Interface edits in an antibody Fv designed against a PaaI family thioesterase

The target was a PaaI family thioesterase from Evtepia sp. The site lay mainly on its beta strands and took in an acidic turn and the region near the N terminus. All structures and binding effects described here were predicted by computation, and none was measured in a laboratory.

Target sequence: MNDNEMMRRVAAGIQNQSFGKLLGLQVEEAEEGRVVISCQKRDDLLQQTGLLHGGVTGALCEAAAGYAGLTVLPEGSSVIGVEYKINFLRAITTDKAYAVAKVIKRGKQLLVMDVEAFNEGSDKVAAKMIFTGTPTQG

Starting Fv: VH: EVQLQQSGAELVKPGSSVKISCKTSGDTDDSYYMNWVKQSHGKSLEWIGNINAFTGSTRYNQKFKGKATLTVDKSSSTAYIQLNSLTSEDSAVYYCARHELTTRPYSRGAMDYWGQGTTLTVSS VL: DIVMTQSPASLSASVGDTVTITCRASEFIKFYLTWYQQKQGGSPQLLVYAASRLADAVPSRFSGSGSGTQFSLKINRLQPEDFGTYYCQHAYNYPRAFGGGTKLEIK

Co-folded model of the target and the binder:
């Protein structure tokens, strides 16, 4: 499967998920083992001082992790989240936020993903997540 | 620091096969693609294919399908290219080139680390 | 398959000059364009990725630009260590493909 086919598959997955659609998630980049997802800021996604809500950043990262996991599994598989930890390191202030997820471990029962979130146009990490999931057959 | 060490130069007869190795030292995780690239006598670089070290999946340039077979031995952190049915047109320098899966945005397909090259000479 | 066309094929310049090398893709590749430098006797080394992002430890006198089908690499204030061959490469889809190279020689 080439990278553009992988991008189309991830995009279709987002469109088939009501929460991904609600947040307006978009795939920016996909390859086997790595995915970049973006979220456009909207007024209904902000916290009380006008910054992107940390819960939205968390959802963006979690989605990126789940789709990165899917890229290394057989077609028809799902990734069930077991746990994650997220640290918020700097505010998301730009109109678009990005999460980059990569698979760092695939065991028999567990997948582990490393995720970083960024402001648009910045290389400075705004949030860091370690995500653990388990693969299942659909 | 990641370093790629390729096996030594090969002098072989037409019709034979050769297997070139590429051993990674330093960082040893499996989050990478190993690319293989052919460079013929001052000519441009030709992409042969790659293998995802994590999944073992391979991708080949159609020009090299049937000519090249890519494998990875995870336990030794070594990637291989096997070249079959060799002719003088296969004489070239062969590089392994590693694309790291990073959390760096926009890095898709960049070949971050290169081996020193292996010279293959196919002589009649 | 996407074909990458580089120009010029060769270029003579002096230390201190500014040079520009161009790369054209036969089809839209967004920004998935990578530049490599190969010094005589050495392996290619990553210089620029995503059309304009410098790889680690690459001097700021190098800059990449472009998107879509037209791309360039600019080298300001050439240094003796900058002479060699430069290749562009796309990563938009498979197969990957390189340009024909630009040999940058000392005048």
């Amino acid at each position: 499967m080439n990278d553009n086919e992988m991008m189309r598959r991830v995009a279709a997955g987002i469109q088939n998920q009501s929460f991904g659609k609600l947040l307006g998630l978009q795939v920016e980049e996909a390859e086997e083992g790595r995915v970049v997802i973006s979220c456009q800021k909207r007024d209904d996604l902000l916290q009380q001082t006008g910054l992107l809500h940390g819960g939205v950043t968390g959802a963006l990262c979690e989605a990126a992790a789940g789709y990165a996991g899917l890229t290394v599994l057989p077609e028809g598989s799902s990734v069930i989240g077991v746990e994650y930890k997220i640290n918020f390191l700097r505010a998301i202030t730009t109109d678009k936020a990005y999460a980059v997820a990569k698979v760092i471990k695939r065991g028999k029962q567990l997948l582990v993903m490393d995720v970083e979130a960024f402001n648009e146009g910045s290389d400075k990490v705004a949030a860091k997540m370690i995500f653990t999931g388990t693969p299942t057959q659909g | 620091e990641v370093q790629l060490q390729q096996s030594g130069a090969e002098l072989v007869k037409p019709g034979s096969s050769v297997k070139i190795s590429c051993k990674t030292s330093g960082d040893t995780d499996d989050s990478y693609y190993m690319n293989w690239v052919k460079q013929s006598h001052g000519k441009s670089l030709e992409w042969i294919g790659n293998i995802n070290a994590f999944t073992g999946s391979t991708r080949y340039n159609q020009k090299f399908k049937g000519k090249a077979t890519l494998t990875v031995d995870k336990s030794s952190s070594t990637a291989y290219i096997q070249l079959n049915s060799l002719t003088s047109e296969d004489s070239a320098v062969y590089y392994c080139a590693r694309h790291e899966l990073t959390t760096r945005p926009y890095s898709r397909g960049a070949m971050d680390y290169w081996g020193q090259g292996t010279t293959l000479t196919v002589s009649s | 398959d996407i074909v990458m066309t580089q120009s010029p094929a060769s270029l003579s310049a002096s230390v201190g000059d500014t040079v520009t090398i161009t790369c054209r893709a036969s089809e839209f590749i967004k920004f998935y364009l990578t530049w490599y430098q190969q010094k005589q006797g050495g392996s290619p080394q990553l210089l620029v990725y995503a059309a304009s992002r410098l790889a680690d430890a690459v001097p700021s006198r190098f800059s990449g630009s472009g998107s879509g089908t037209q791309f360039s690499l600019k080298i300001n204030r050439l240094q003796p260590e900058d002479f060699g061959t430069y290749y562009c490469q796309h990563a938009y889809n498979y197969p990957r493909a390189f340009g024909g190279g630009t040999k940058l020689e000392i005048k």

Binder residues are marked HC (heavy chain) or LC (light chain) and numbered sequentially along each chain; unmarked residues belong to the target. Each mutant was built on the best design so far, called the baseline, and compared with it. Edits were carried forward only when the mutant ranked higher.

Mutant 1 combined HC S57->P in CDR-H2 with HC T102->L in CDR-H3. The serine had hydrogen-bonded to target E32, and the threonine backbone to R34. The mutant ranked lower. Leucine kept the backbone bond, but proline only grazed E32, and LC Y32 lost its hydrogen bond to E29. The missing serine hydroxyl was a plausible cause.

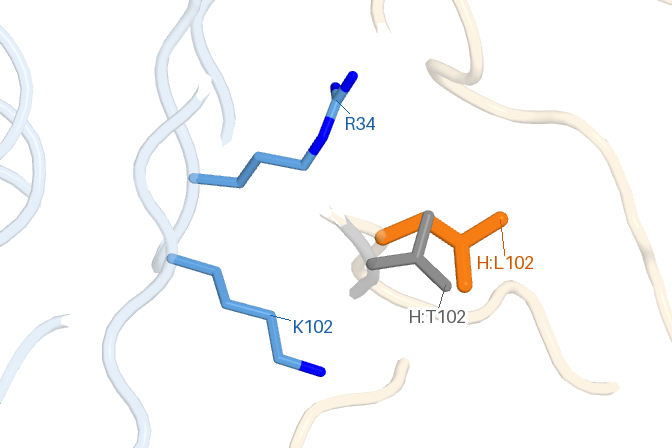
HC T102->L is shown near target R34 and K102, with the old side chain in gray, the new one in orange and target residues in blue. Only one of the repeated predictions is pictured each time, with dashes for its possible hydrogen bonds; only those that persist from model to model count as bonds in the text.

Mutant 2 carried HC L101->G, HC Y106->D and HC R108->H, all in CDR-H3. The leucine had rested against target E31, G33 and R34, the tyrosine had contacted E29 and Y98, and the arginine had formed a salt bridge with D3. It ranked far lower. No reliable pose was obtained, although stripping bulk from the loop and making it more negative beside acidic residues probably both hurt.

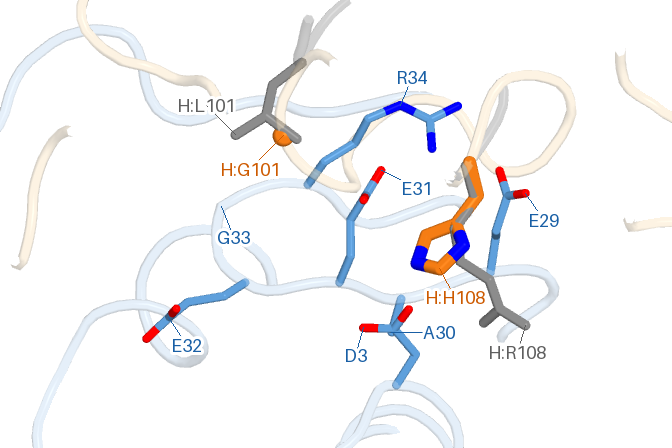
HC R108->H and HC L101->G are overlaid on the baseline pose, beside target D3 and E29 through R34.

In mutant 3, the CDR-H2 edits HC N52->F and HC F54->I accompanied LC Y94->F in CDR-L3. The asparagine had hydrogen-bonded to target E32, the phenylalanine had touched V72, V103, K105 and R106, and the tyrosine had lain against N2 and D3. This combination ranked higher and became the baseline. HC F52 covered E32 and G33, HC I54 met V103 and I104, and LC F94 retained only N2. HC D29 also gained a salt bridge to K102. Glycine leaves the backbone exposed to a flat ring, so the packing at G33 may have helped, but no edit was tested alone.

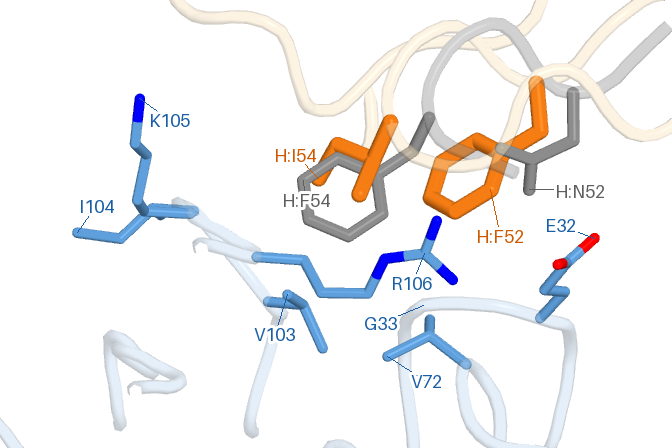
HC F54->I and HC N52->F are shown with target E32, G33, V72 and V103 through R106.

Mutant 4 introduced HC S107->R and HC R108->Y into CDR-H3. The serine had only brushed target E29 and R34, while the arginine had paired with D3 and leaned on E31. The ranking was about the same. HC R107 made little contact, and HC Y108 hydrogen-bonded to D3 and lay against E29 and E31. A large hydrogen-bond donor could apparently stand in for the charged side chain.

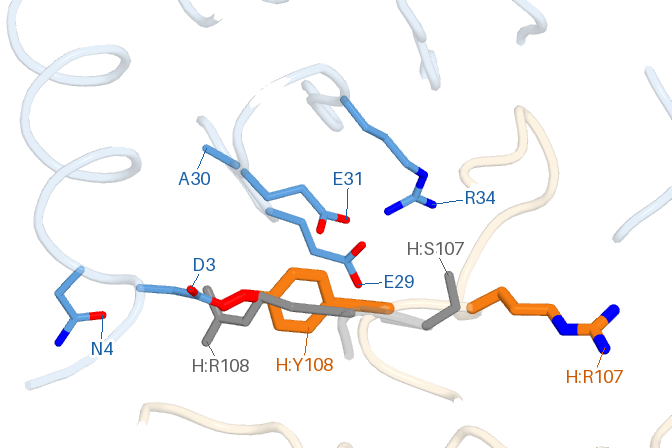
HC R108->Y and HC S107->R are shown near target D3, E29, E31 and R34.

Mutant 5 altered CDR-L3 through LC Y92->L and LC R96->Y. The tyrosine had made marginal contact with target N4, and the arginine a salt bridge with D3. It ranked about level with the baseline. Neither new residue held a steady contact, which suggested that this salt bridge was dispensable, perhaps because HC R108 still engaged D3.

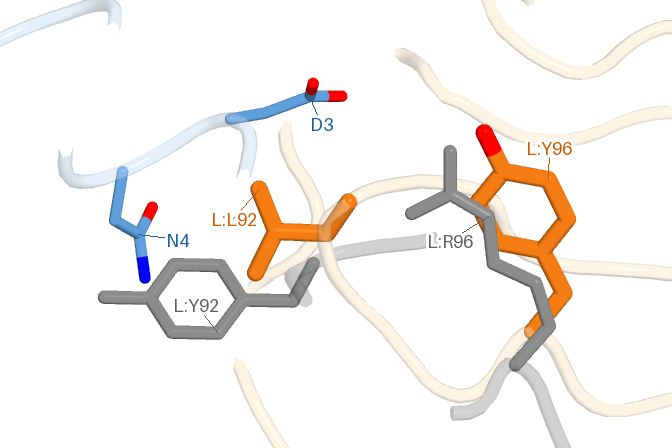
LC R96->Y and LC Y92->L are shown with target D3 and N4.

Mutant 6 paired HC F52->R with HC R108->P. The ring had covered target E32 and G33, and the arginine had engaged D3 and E31. The pair ranked far lower. HC R52 formed a salt bridge with E32, but HC R59 lost its own, and proline made no lasting contact with the target. The new charge pair seemed merely to replace an existing one, while proline removed contacts and may have distorted CDR-H3.

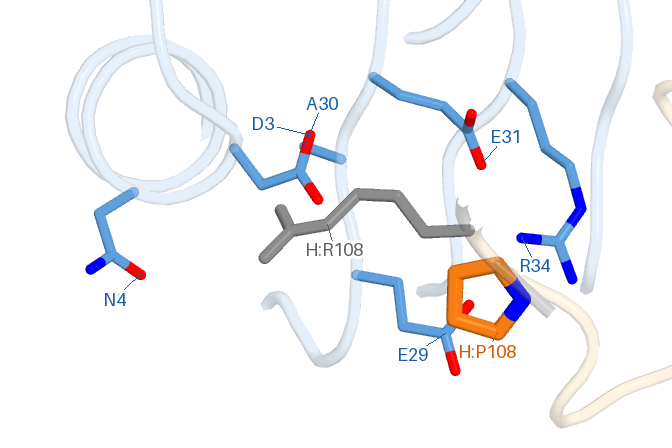
HC R108->P is shown near target D3, E29, E31 and R34.

The edits in mutant 7 were HC S57->T and LC R96->L, at residues that had hydrogen-bonded to target E32 and formed a salt bridge with D3, respectively. The ranking hardly moved. Threonine preserved the E32 bond, as expected of another small hydroxyl residue. Leucine did not engage the target, again suggesting that the LC salt bridge mattered little.

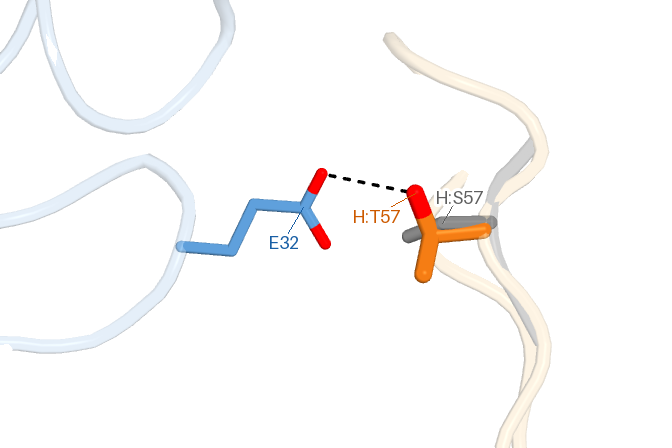
HC S57->T is shown beside target E32.

Mutant 8 contained HC T55->D in CDR-H2 and HC Y106->R. The threonine had hydrogen-bonded to target E32 and touched V72 and R106, and the tyrosine backbone had bonded to E29. It ranked below the baseline. Arginine kept the backbone bond, whereas aspartate gave up the threonine's contacts and placed a negative charge next to E32. Repulsion between the carboxylates was the likely cost.

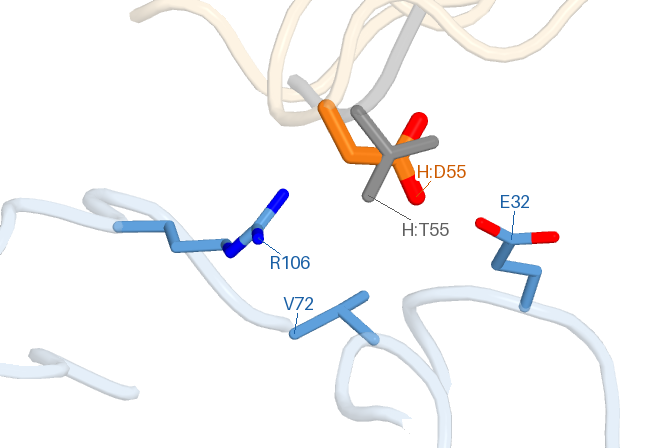
HC T55->D is shown with target E32, V72 and R106.

Mutant 9 joined HC D29->Y in CDR-H1 to HC T103->M in CDR-H3. The aspartate had paired with target K102, and the threonine had hydrogen-bonded to E116 while touching V100 and F118. Its rank was essentially unchanged. Tyrosine settled against I104, and methionine spread across V100, K102, D114, V115, E116 and F118. The added packing may have offset the lost polar interactions.

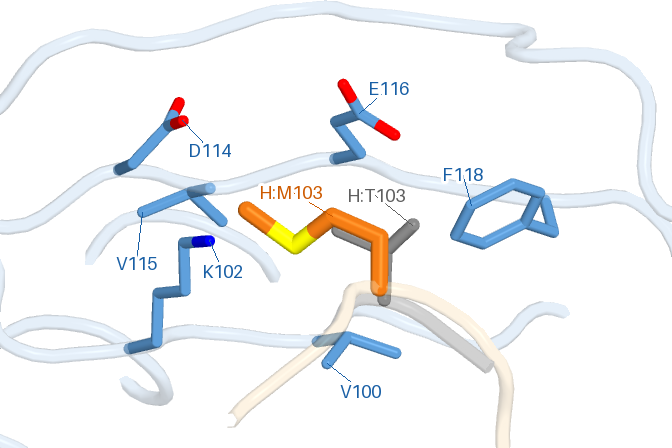
HC T103->M is shown with target V100, K102, D114 through E116, and F118.

In mutant 10, HC S31->N in CDR-H1 came with HC T103->I. The serine had hydrogen-bonded to the backbone of target V103, and the threonine to E116. This mutant ranked lower. Both bonds disappeared, as did the salt bridge from HC D29 to K102. Asparagine only skimmed the strand, and isoleucine touched just E116 and F118. Unlike methionine, it offered no wider packing in exchange, which may partly explain the difference.

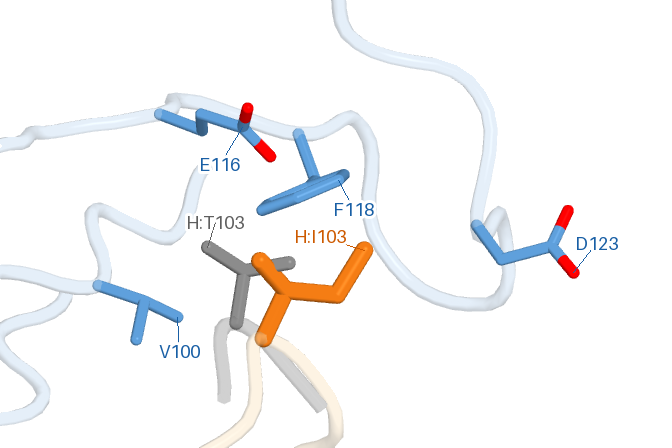
HC T103->I is shown near target V100, E116, F118 and D123.

Mutant 11 carried LC N93->F and LC F94->M in CDR-L3, where the asparagine had grazed target N4 and the phenylalanine had rested on N2. It ranked about the same as the baseline. LC F93 took over the N2 contact, and LC M94 scarcely reached the target, so the edits appeared to move a contact along the loop without adding to it.

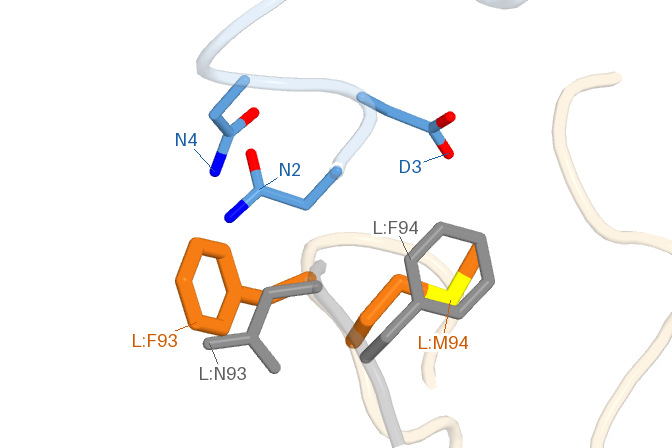
LC F94->M and LC N93->F are shown with target N2, D3 and N4.

Mutant 12 combined the reversion HC I54->F with HC T102->V. The isoleucine had touched target V103 and I104, and the threonine backbone had bonded to R34. The mutant ranked higher, and both edits entered the baseline. The restored ring reached V72, V103, I104, K105, R106 and L111, while valine kept the backbone bond. Fuller coverage of this patch of aliphatic and long basic side chains was a likely reason, though a contribution from valine could not be excluded.

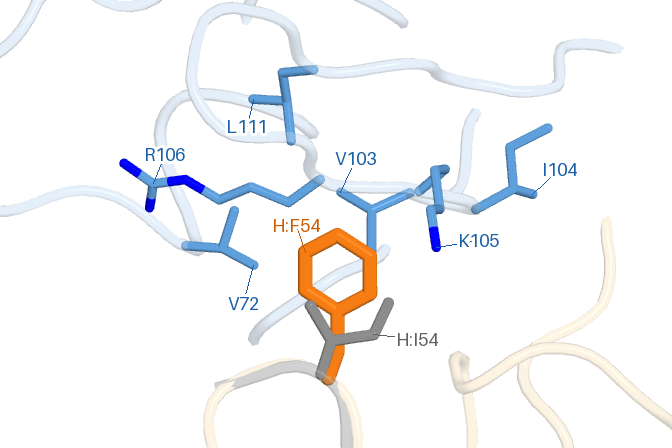
HC I54->F is shown with target V72, V103 through R106, and L111.

Mutant 13 brought together HC H99->Y in CDR-H3 and the reversion LC F94->Y. In the baseline, the histidine had barely reached target E31, and the phenylalanine had touched N2. It ranked higher and replaced the baseline. HC Y99 lay against E31 and hydrogen-bonded to it, and LC Y94 contacted both N2 and D3. Tyrosine probably suited these acidic surroundings by offering a ring tipped with a hydroxyl, but the effects of the edits could not be separated.

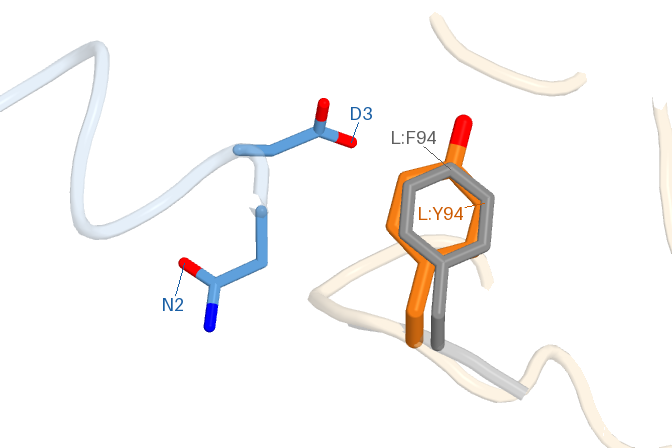
LC F94->Y is shown beside target N2 and D3.

Mutant 14 comprised HC S31->G, HC F52->W and HC L101->W. The serine had bonded to the backbone of target V103, the phenylalanine had covered E32 and G33, and the leucine had fitted against G33, R34 and K102. It ranked far below the baseline. The complex could not be modelled with confidence, so no contacts explained the result. Crowding by the tryptophans around G33 was one possibility.

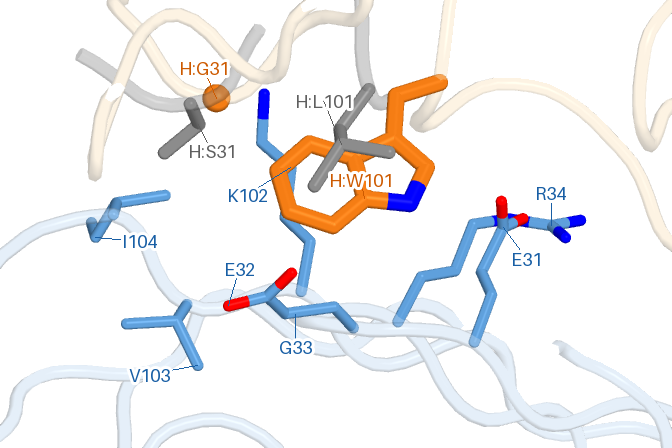
HC L101->W and HC S31->G are shown with target E31 through R34 and K102 through I104.

Mutant 15 made the edits HC Y33->G in CDR-H1 and HC F54->H. The tyrosine had rested on target E32 and bonded to its backbone, and the phenylalanine had filled the patch around V72 and V103. The result ranked far lower. Glycine held no contact, histidine touched only V103, and the contact of HC F52 with G33 and the salt bridge from HC R108 to D3 were also lost. The original rings may therefore have steadied the wider interface.

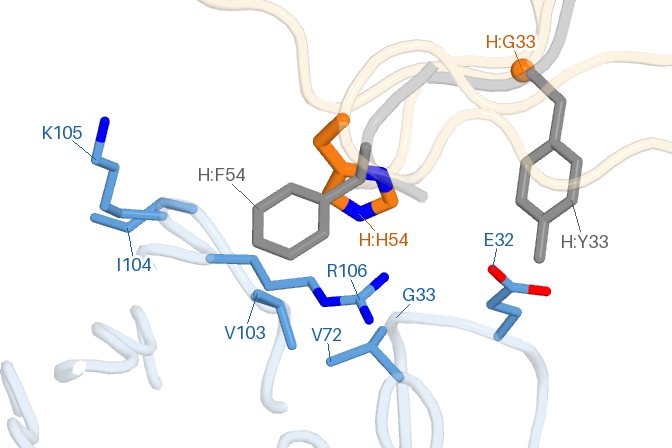
HC F54->H and HC Y33->G are shown near target E32, G33, V72 and V103 through R106.

Mutant 16 introduced HC S57->D and, in CDR-L1, LC Y32->D. The serine had hydrogen-bonded to target E32, and the tyrosine had lain against E29. This mutant ranked far lower. Its placement on the target was uncertain, but in the baseline pose each aspartate would have faced a glutamate, making charge repulsion a reasonable inference.

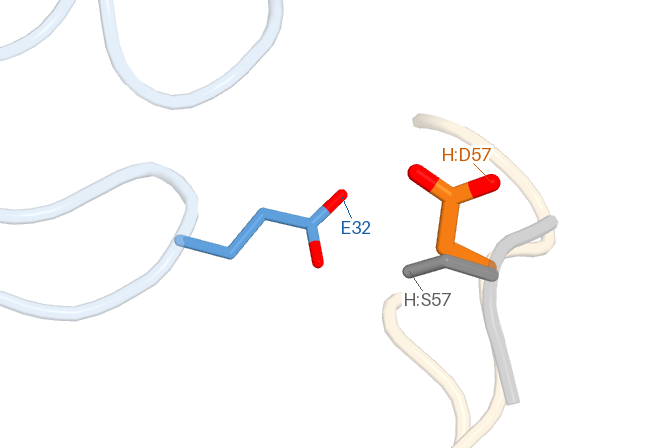
HC S57->D is shown with target E32.

Mutant 17 changed CDR-H3 through HC L101->S, HC P105->Y and HC S107->D. The leucine had contacted target G33, R34 and K102, the proline had sat on V100 and F118, and the serine had hydrogen-bonded to R34. It ranked far lower than the baseline. Tyrosine reached Y98, F118 and the backbone of G121, and the aspartate backbone bonded to R34. However, HC S101 made only glancing contact, and HC T103 drew away from V100 and D114. Losing the leucine may have loosened the loop, consistent with the other mutants at that position, although each carried further edits.

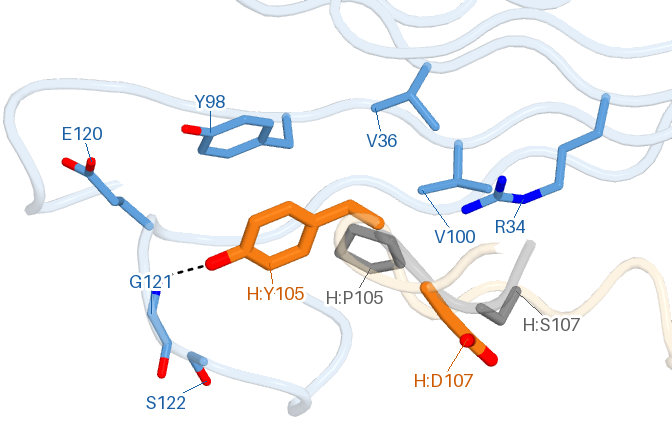
HC P105->Y and HC S107->D are shown near target R34, Y98, V100 and G121.

The best design overall was mutant 13, which ranked far higher than the starting Fv and had a confidently predicted interface. Because HC F54 and LC Y94 had been restored, its net edits were HC N52->F, HC H99->Y and HC T102->V.

Final Fv: VH: EVQLQQSGAELVKPGSSVKISCKTSGDTDDSYYMNWVKQSHGKSLEWIGNIFAFTGSTRYNQKFKGKATLTVDKSSSTAYIQLNSLTSEDSAVYYCARYELVTRPYSRGAMDYWGQGTTLTVSS VL: DIVMTQSPASLSASVGDTVTITCRASEFIKFYLTWYQQKQGGSPQLLVYAASRLADAVPSRFSGSGSGTQFSLKINRLQPEDFGTYYCQHAYNYPRAFGGGTKLEIK

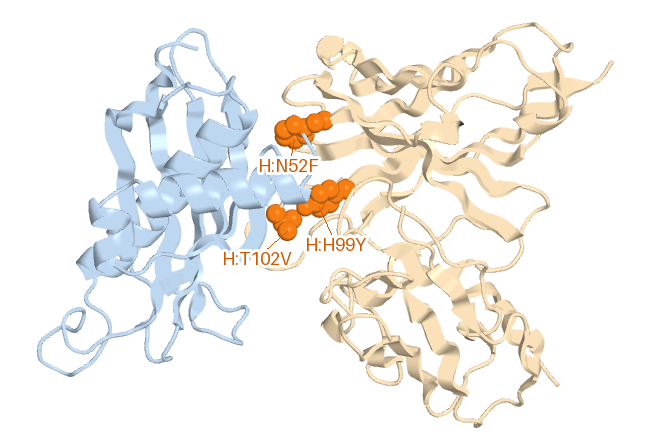
The whole final complex is shown with the target in pale blue, the binder in pale orange and the side chains that differ from the start as orange spheres.

Taken together, the predictions favored an HC-dominated interface built around target E31 through R34. They favored aromatic rings at HC Y33 and HC F52 over the turn, HC Y99 against E31, and HC F54 on the patch around V72 and V103. Small hydroxyl residues suited HC positions 55 and 57 beside E32, and HC position 31 beside the V103 backbone. In CDR-H3, the preferred designs kept leucine at HC position 101 and a large hydrogen-bond donor facing D3 at HC position 108, where arginine and tyrosine appeared comparable. HC position 102 contacted R34 through its backbone, and HC position 103 accepted threonine or methionine. The LC contacts near the target's N terminus were more tolerant of change.

The predictions disfavored mutants that placed aspartate near target E29 or E32, put proline at HC position 57 or 108, made HC L101 much smaller or larger, or gave up HC Y33 and HC F54 together. Since every mutant carried several edits, these preferences for individual positions remained inferences.